Designing a minibinder for a Parcubacteria nucleotidyltransferase domain

A phenylalanine, the second of an adjacent pair on a helix, stands out in the binding site of this target, a polymerase beta nucleotidyltransferase domain-containing protein from the Parcubacteria group. The site also holds other aromatic rings, a cluster of aspartates and some arginines. The binder is a three-helix protein of 74 residues. All structures and effects on binding described here are a computer model's estimates, and none has been measured.

Target sequence: MIHMTSSEKRIKQQIKAISDMIATRFNPQRIILFGSHAWGSPTSNSDVDLFIIQQSRKTRLERQREIRSSLFPPELAIDLFVYTPKEVERRLAMGDFFVKDIMTKGKVLYARE

Starting binder: SVEEIIKEVYKFADQQIDQPIPKDVIDLMLEAKLLEYQIEKAKGKDPELYKKLMEEHDKKAKEYFRKLDEAEAQ

Predicted structure:
């Protein structure tokens, strides 16, 4: 069993804190971690990749900008992709490989009850 | 196989008649799927290569979503 380094523990705690802030402020349906921090070997330069499912009448770019603005200034580089449940459903119906991988292999950080 | 991967990606692209997928997005999908194939072969056999391939795949996935954002802005 390999113990996490202090740096790895800090990054994991920061990701959790970011997820909690987004959940509290925006009450999304889900927050899913993907990319190197979910299934890879992240470095100190690795972006934290969040796929967020949020019901909204705003455009995708507006949703992403609004959440990004609420996280300033982050200690971590964060990439945000904020899709509505209908947008996710549409991409899956089209056979979108990337969205399918996120939904099946991503790490769920938050899910609304 | 590589041939099956290529056919699968172009089948997906051909199904998008009303909103044709840009060539650079198709290329990203191909690259990501080919990386998945290489990742599976490296898994459990070559940890350093596996790590590198996973990082490359992550970059392709992020680039894909960024290109979708760019397309929506237009």
């Amino acid at each position: 069993m390999i113990h996490m380094t202090s740096s790895e523990k800090r990054i994991k705690q920061q990701i959790k804190a970011i997820s909690d802030m987004i959940a509290t402020r925006f009450n999304p349906q889900r927050i899913i971690l993907f990319g190197s921090h979910a299934w890879g070997s992240p470095t100190s330069n690795s972006d934290v990749d969040l796929f967020i499912i949020q019901q909204s009448r705003k455009t995708r770019l507006e949703r992403q900008r609004e959440i990004r603005s609420s996280l300033f200034p982050p200690e971590l580089a964060i990439d945000l992709f904020v899709y509505t449940p209908k947008e996710v459903e549409r991409r899956l119906a089209m056979g979108d490989f990337f969205v399918k991988d996120i939904m099946t292999k991503g790490k769920v950080l938050y899910a609304r009850e | 196989s590589v041939e099956e991967i290529i056919k699968e990606v172009y089948k997906f692209a051909d199904q998008q008649i009303d909103q044709p997928i840009p060539k650079d997005v198709i290329d990203l999908m191909l690259e990501a799927k080919l990386l998945e194939y290489q990742i599976e072969k490296a898994k459990g056999k070559d940890p350093e290569l596996y790590k590198k391939l996973m990082e490359e795949h992550d970059k392709k996935a992020k680039e894909y979503f960024r290109k979708l954002d760019e397309a929506e802005a237009q």

Each mutant is made from, and compared with, the reference, meaning the best design so far. Mutations always refer to the binder.

Problem 1. Is Q15M/K62N/L68I predicted to compromise binding relative to the starting design?

Solution. Yes, it is. Binder Lys62 forms salt bridges with target Asp47, Asp49 and Asp79, whereas neutral asparagine only hydrogen-bonds to the last two. Binder Ile68 lacks the leucine's backbone hydrogen bond to target Arg60, and binder Met15 finds no lasting partner. Lost charge pairing is a plausible cause, though the mutations are not separated. The starting design remains the reference.

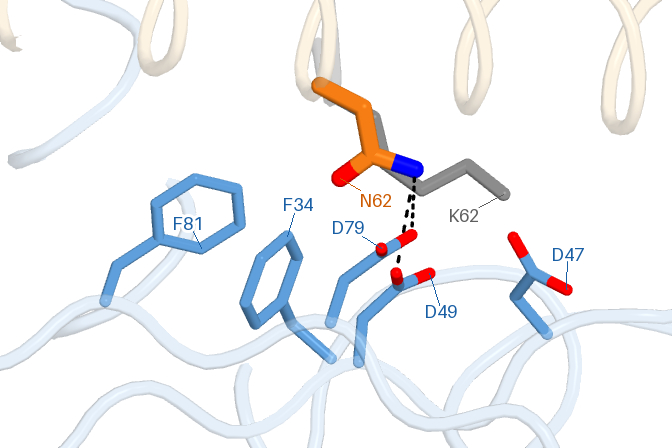
K62N, with the old side chain in gray, the new one in orange, and target residues including Asp47, Asp49 and Asp79 in blue. Throughout, dashed lines are the polar contacts of just the one model drawn; the text goes by what most predictions agree on, which may be fewer bonds.

Problem 2. Is the F65P mutant a weaker or stronger partner for the target?

Solution. Stronger, the prediction suggests. Binder Phe65 lies against target Phe51, Phe81, Tyr83, Phe98, Val99 and Ile102, of which proline keeps only Phe81 and Phe98. The binder's second helix also loses contacts, but its Phe12 reaches target Phe97 and its Gln16 hydrogen-bonds to the backbone of target Met94. Proline usually disturbs a helix, so the gain may come from a shift in how the binder sits. F65P is carried forward.

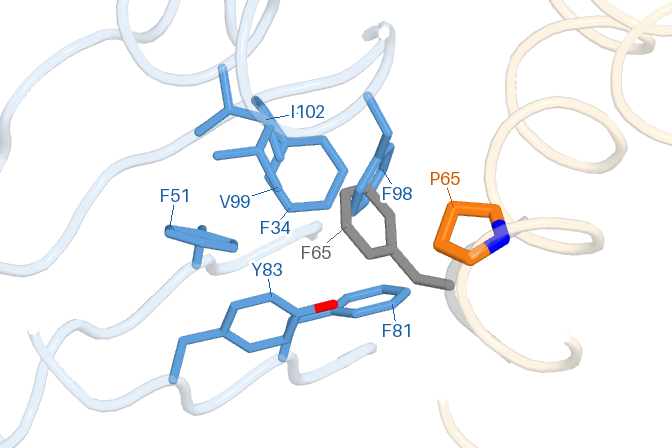
F65P among target Phe51, Phe81, Tyr83 and Phe98.

Problem 3. Does the L68F mutant hold on to the target more tightly?

Solution. Seemingly not; its predicted grip loosens greatly. Binder Leu68 rests against target Arg91, and with phenylalanine there the binder cannot be placed reliably. The rigid, larger ring may fit this spot poorly. The reference keeps leucine.

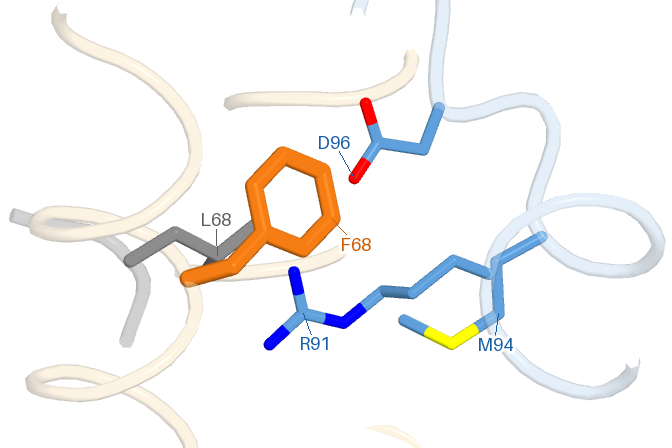
L68F near target Arg91, Met94 and Asp96.

Problem 4. Would M29I/A32I/P65F be considered an affinity-maturing change?

Solution. No, it sharply erodes predicted affinity. Binder Ile29 keeps the methionine's contact with target Phe97, binder Ile32 newly meets target Phe98, and the restored ring at 65 refills the target's aromatic pocket. Binder Lys62 loses some packing, including against target Asp49. These contacts do not clearly explain so large a loss, and none of the mutations is kept.

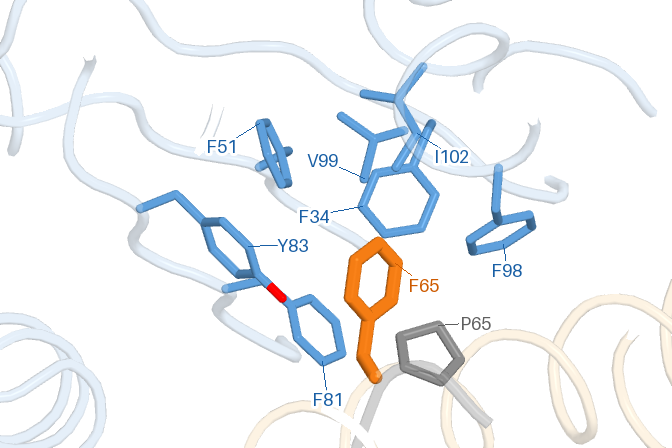
P65F among target Phe34, Phe51, Phe81, Tyr83 and Phe98.

Problem 5. Does A32I alone compromise binding relative to the reference?

Solution. Yes, severely, according to the prediction. Neither alanine nor isoleucine here makes a lasting contact with the target. Yet binder Glu8 and Phe12 leave target Phe97, and binder Asp58 loses its hydrogen bond to the backbone of target Ser36. The bulkier, branched side chain may disturb how the binder's helices sit together. Alanine stays.

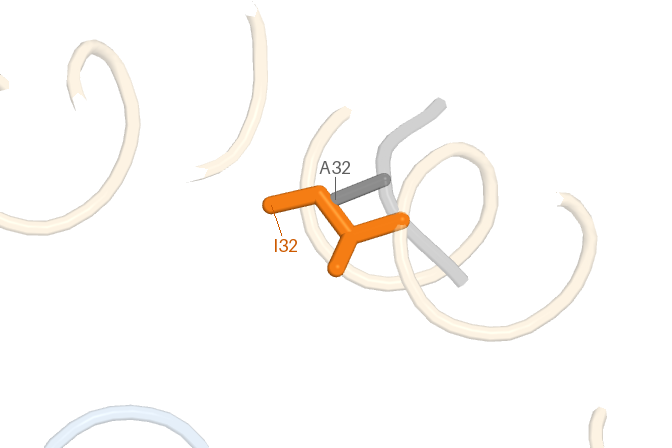
A32I, with no target residue close enough to be drawn.

Problem 6. Is the A32I/M54F/L68F mutant a weaker or stronger partner?

Solution. Much weaker, it appears from the model. Binder Phe54 settles against target Trp39 and Gly40, which methionine only brushes. Binder Ile32 reaches target Phe97, and binder Phe68 adds target Met94. However, the contacts lost with A32I alone vanish again. Since A32I and L68F are each harmful separately, this rejected mutant says little about M54F.

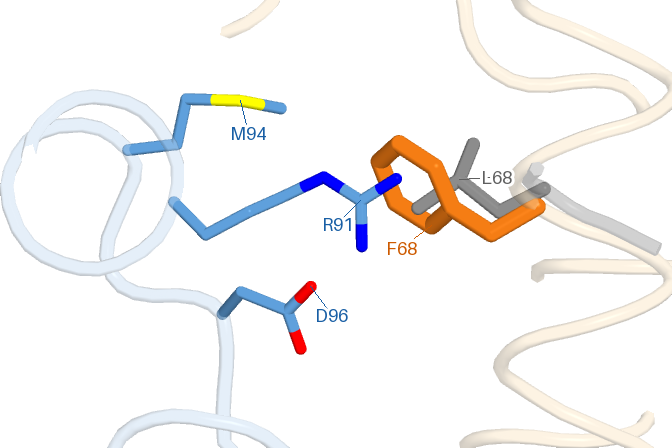
L68F beside target Arg91, Met94 and Asp96.

Problem 7. Does the P65W mutant grip the target more tightly?

Solution. Seemingly not; its modelled grip is far looser. Tryptophan reaches well beyond proline, touching target Phe34, Phe51, Val99 and Ile102 and hydrogen-bonding to target Tyr83. It misses target Phe98, however, and binder Tyr64 loses its hydrogen bond to that residue's backbone. The double ring may be too large to enter the pocket without displacing its neighbours. Proline stays.

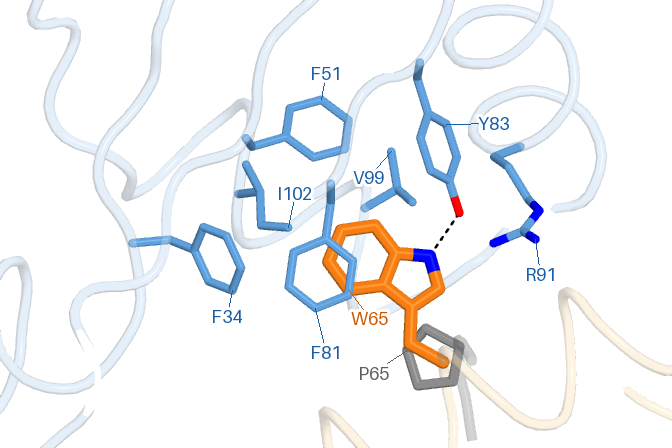
P65W among target Phe34, Phe51, Phe81 and Tyr83.

Problem 8. Would A32I/P65F/L68F count as affinity maturation?

Solution. No, computed affinity falls steeply. Binder Phe65 spreads further through the aromatic pocket than proline, binder Phe68 adds target Met94, and binder Ile32 grazes target Phe98. Meanwhile, binder Lys62 loses its salt bridge to target Asp49. The added packing apparently cannot offset two individually harmful mutations, and the reference stands.

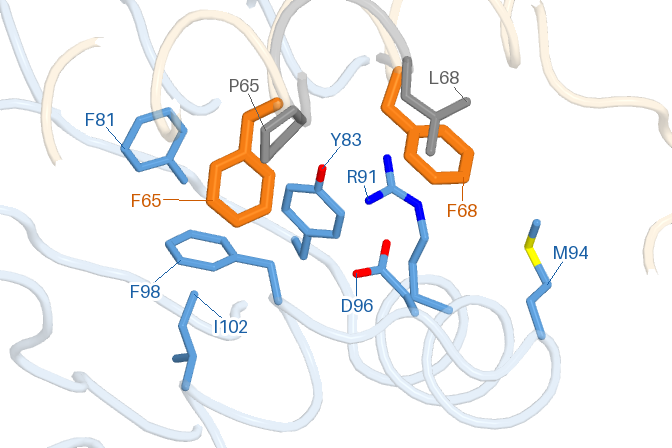
P65F/L68F with target Phe81, Tyr83, Arg91, Met94 and Phe98.

Problem 9. Is R66E expected to compromise binding relative to the reference?

Solution. Yes, badly. Binder Arg66, although close to the like-charged target Arg68, forms a salt bridge with target Asp79, hydrogen-bonds to the backbone of target Leu80 and lies against target Phe81. Glutamate retains only a glancing contact with that ring, and binder Lys62 loses its bridge to target Asp47. The target's aspartates probably repel the new negative charge. Arginine stays.

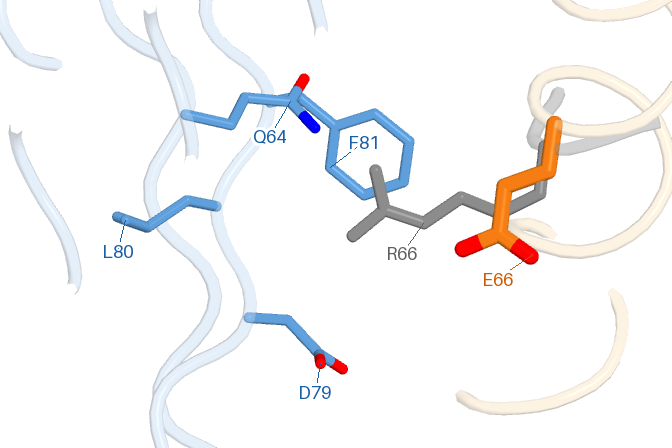
R66E near target Gln64, Asp79, Leu80 and Phe81.

Problem 10. Does M54F/A61L/L68F make a weaker or stronger partner?

Solution. A far weaker one, by prediction. Binder Phe54 firms up a marginal contact with target Trp39 and Gly40. Binder Leu61 packs against target Trp39 and Phe98, where alanine only skims the latter, and binder Phe68 stays on target Arg91. Elsewhere, binder Glu8 and Phe12 lose target Phe97. L68F could account for the loss by itself, leaving the other mutations unjudged. The reference is unchanged.

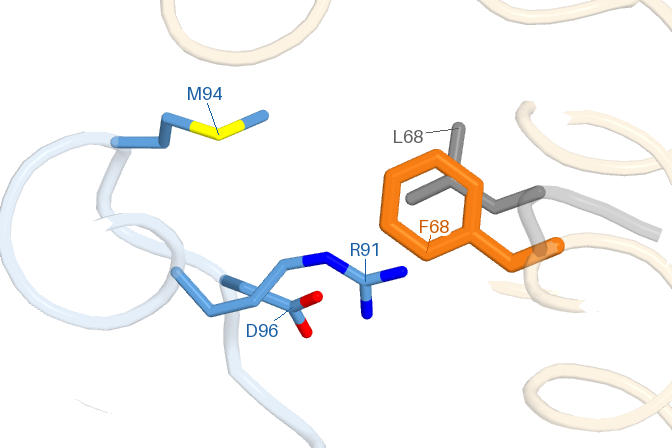
L68F alongside target Arg91, Met94 and Asp96.

Problem 11. Does the K51E/D58G/L68F mutant hold the target more tightly?

Solution. Seemingly not; its predicted hold slackens greatly. Binder Glu51 gains a hydrogen bond to target Ser41, and binder Phe68 adds target Met94, but binder Gly58 gives up the aspartate's bond to target Ser36. Removing that aspartate should ease repulsion from target Asp49, though glycine also tends to destabilize helices. With L68F present, these effects cannot be disentangled. Nothing is carried forward.

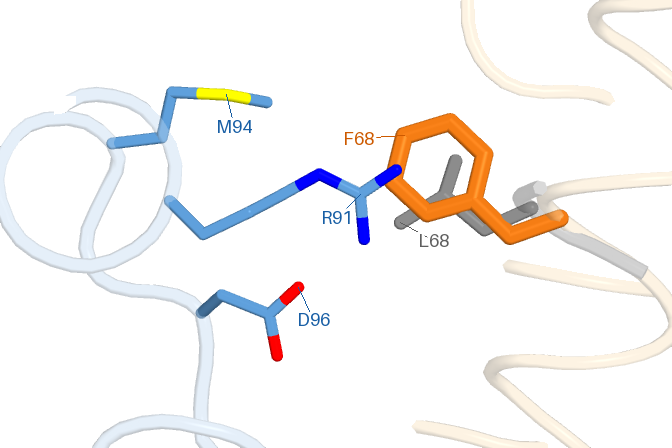
L68F with target Arg91, Met94 and Asp96.

Problem 12. Would F12I/K51L/Y64I be an affinity-maturing change?

Solution. No, expected affinity drops a long way, and no dependable bound arrangement emerges. In the reference, binder Phe12 lies along target Met94 through Phe97, binder Tyr64 both packs against and hydrogen-bonds to target Phe98, and binder Lys51 hardly reaches target Thr43. Losing the two broad rings is the likeliest cause, although neither is tested alone. The reference stands.

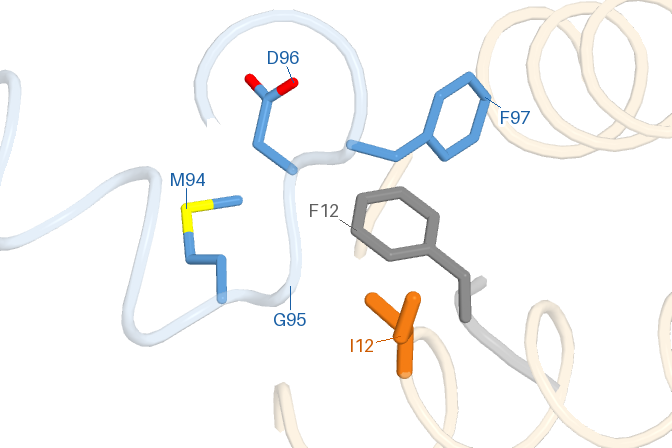
F12I beside target Met94, Gly95, Asp96 and Phe97.

Problem 13. Does Q16N compromise binding relative to the reference?

Solution. No, predicted binding roughly matches it. Glutamine and asparagine at this binder loop position both touch target Met94 and hydrogen-bond to its backbone, so the shorter amide seems able to do the same job. With no clear gain, glutamine stays.

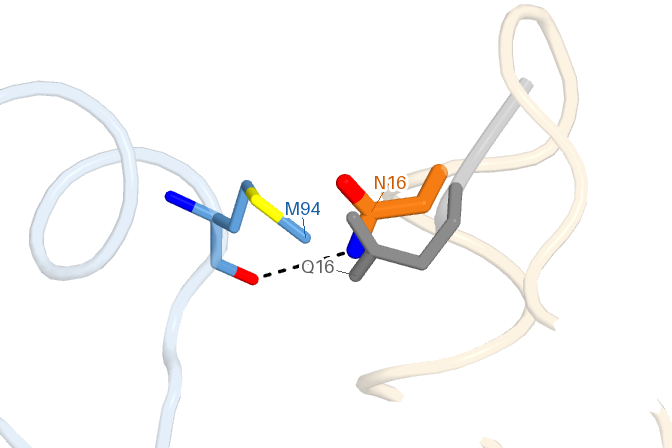
Q16N next to target Met94.

Problem 14. Is the M29I/A61L/P65F mutant a weaker or stronger partner?

Solution. Stronger, it appears from the prediction. Binder Ile29 touches target Phe98 as well as Phe97. Binder Leu61 spans target Phe34, Trp39 and Phe98, and binder Phe65 regains target Tyr83, Val99 and Ile102. Binder Ala32 and Lys33 also close in on target Phe98. Enclosing that ring plausibly outweighs the lost salt bridge between binder Lys62 and target Asp49.

The fourth mutant shares M29I/P65F but carries A32I instead of A61L, so the same mutations can fare very differently in different company. No single mutation can take the credit here, and all three enter the reference.

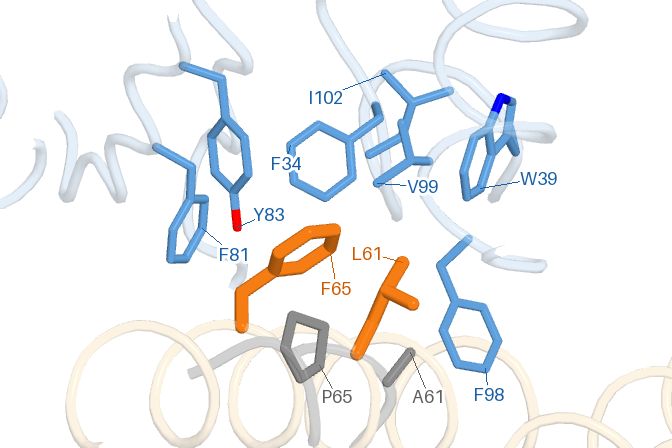
A61L/P65F among target Phe34, Trp39, Phe81, Tyr83 and Phe98.

Problem 15. Does the V9A/K62E/F65Y mutant hold on more tightly?

Solution. Seemingly not; its computed grip is far weaker, and its placement is uncertain. K62E reverses a charge that pairs with target Asp47 and Asp79, while F65Y adds a polar hydroxyl to a ring in a largely nonpolar pocket. Either could be costly. Binder Val9 only brushes target Phe97, making V9A a less likely cause. The reference is retained.

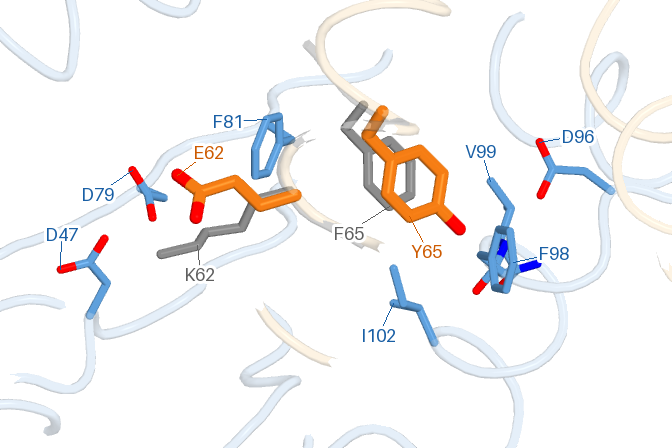
K62E/F65Y laid onto the reference's pose, near target Asp47, Asp79, Phe81 and Phe98.

Problem 16. Would F12R/Q16H/A73Q be considered affinity-maturing?

Solution. No, it heavily erodes predicted affinity, leaving no trustworthy complex. In the reference, binder Phe12 covers target Met94 through Phe97, binder Gln16 bonds to the backbone of target Met94, and binder Ala73 scarcely meets target Leu61. Replacing the ring with a flexible, charged arginine may undo that packing, though the other mutations could contribute. None is kept.

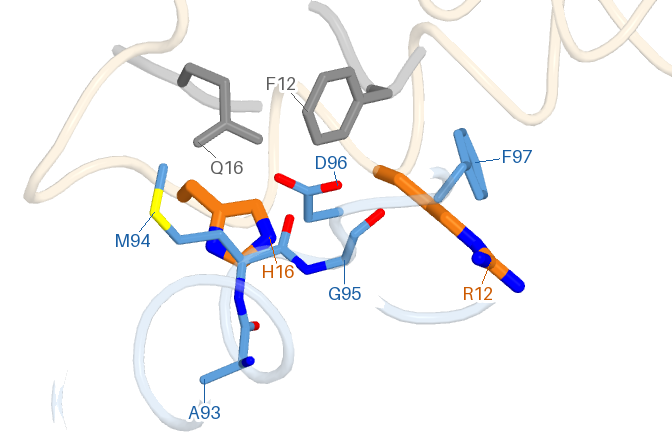
F12R/Q16H along target Ala93 through Phe97.

Problem 17. Is D58Y/K62A/F65I predicted to compromise binding relative to the reference?

Solution. Yes, severely, and the binder finds no convincing position, so only the old contacts offer clues. Binder Asp58, which hydrogen-bonds to target Ser36, gives way to a bulky ring. Alanine cannot replace the salt bridges of binder Lys62, and isoleucine probably fills the aromatic pocket less well than binder Phe65. Their shares of the loss are unknown, and the reference stands.

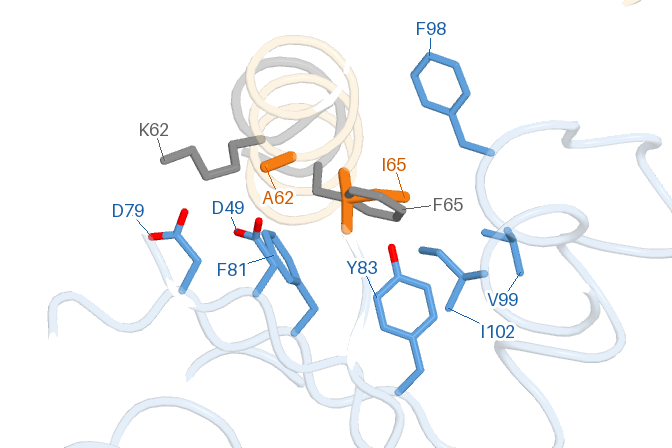
K62A/F65I near target Asp49, Asp79, Phe81, Tyr83 and Phe98.

The best design overall is the fourteenth mutant, predicted to bind far better than the start. Because binder position 65 returns to phenylalanine, its net change is just M29I/A61L.

Final binder: SVEEIIKEVYKFADQQIDQPIPKDVIDLILEAKLLEYQIEKAKGKDPELYKKLMEEHDKKLKEYFRKLDEAEAQ

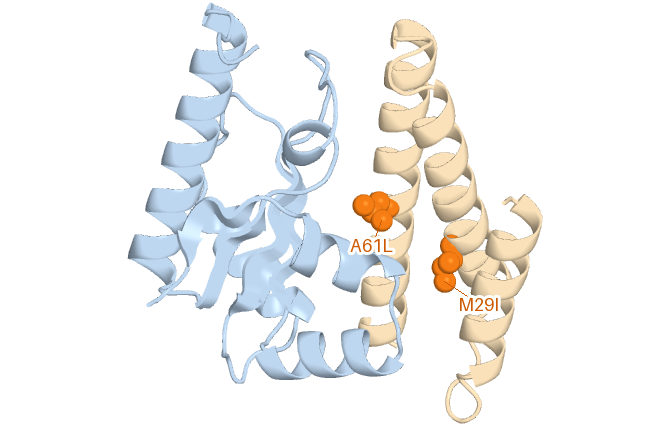
The final complex, with the target in pale blue, the binder in pale orange, and the side chains changed by M29I/A61L as orange spheres.

The predictions favor a binder that surrounds target Phe98 and its aromatic neighbours with well-fitted nonpolar side chains: isoleucine at binder position 29, leucine at 61 and phenylalanine at 65, alongside tyrosine at 64. Proline at 65 beats phenylalanine in the starting background, so that choice may depend on its surroundings. Along target Met94 through Phe97, the favored designs keep phenylalanine at binder position 12 and an amide, glutamine or asparagine, at 16. They face the target's aspartates with positive charges at binder positions 62 and 66. Binder Asp69 and Glu72 pair with target Arg60, although no mutant tests them.

The predictions argue against enlarging binder Ala32 to isoleucine, replacing binder Leu68 with phenylalanine, putting tryptophan at 65 or reversing the charge at 66. Combined mutants also warn, less directly, against removing the binder's charge at 62 or its rings at 12 and 64. Extra hydrophobic bulk appears to be favored only where it fits, as it does around target Phe98 in the final design.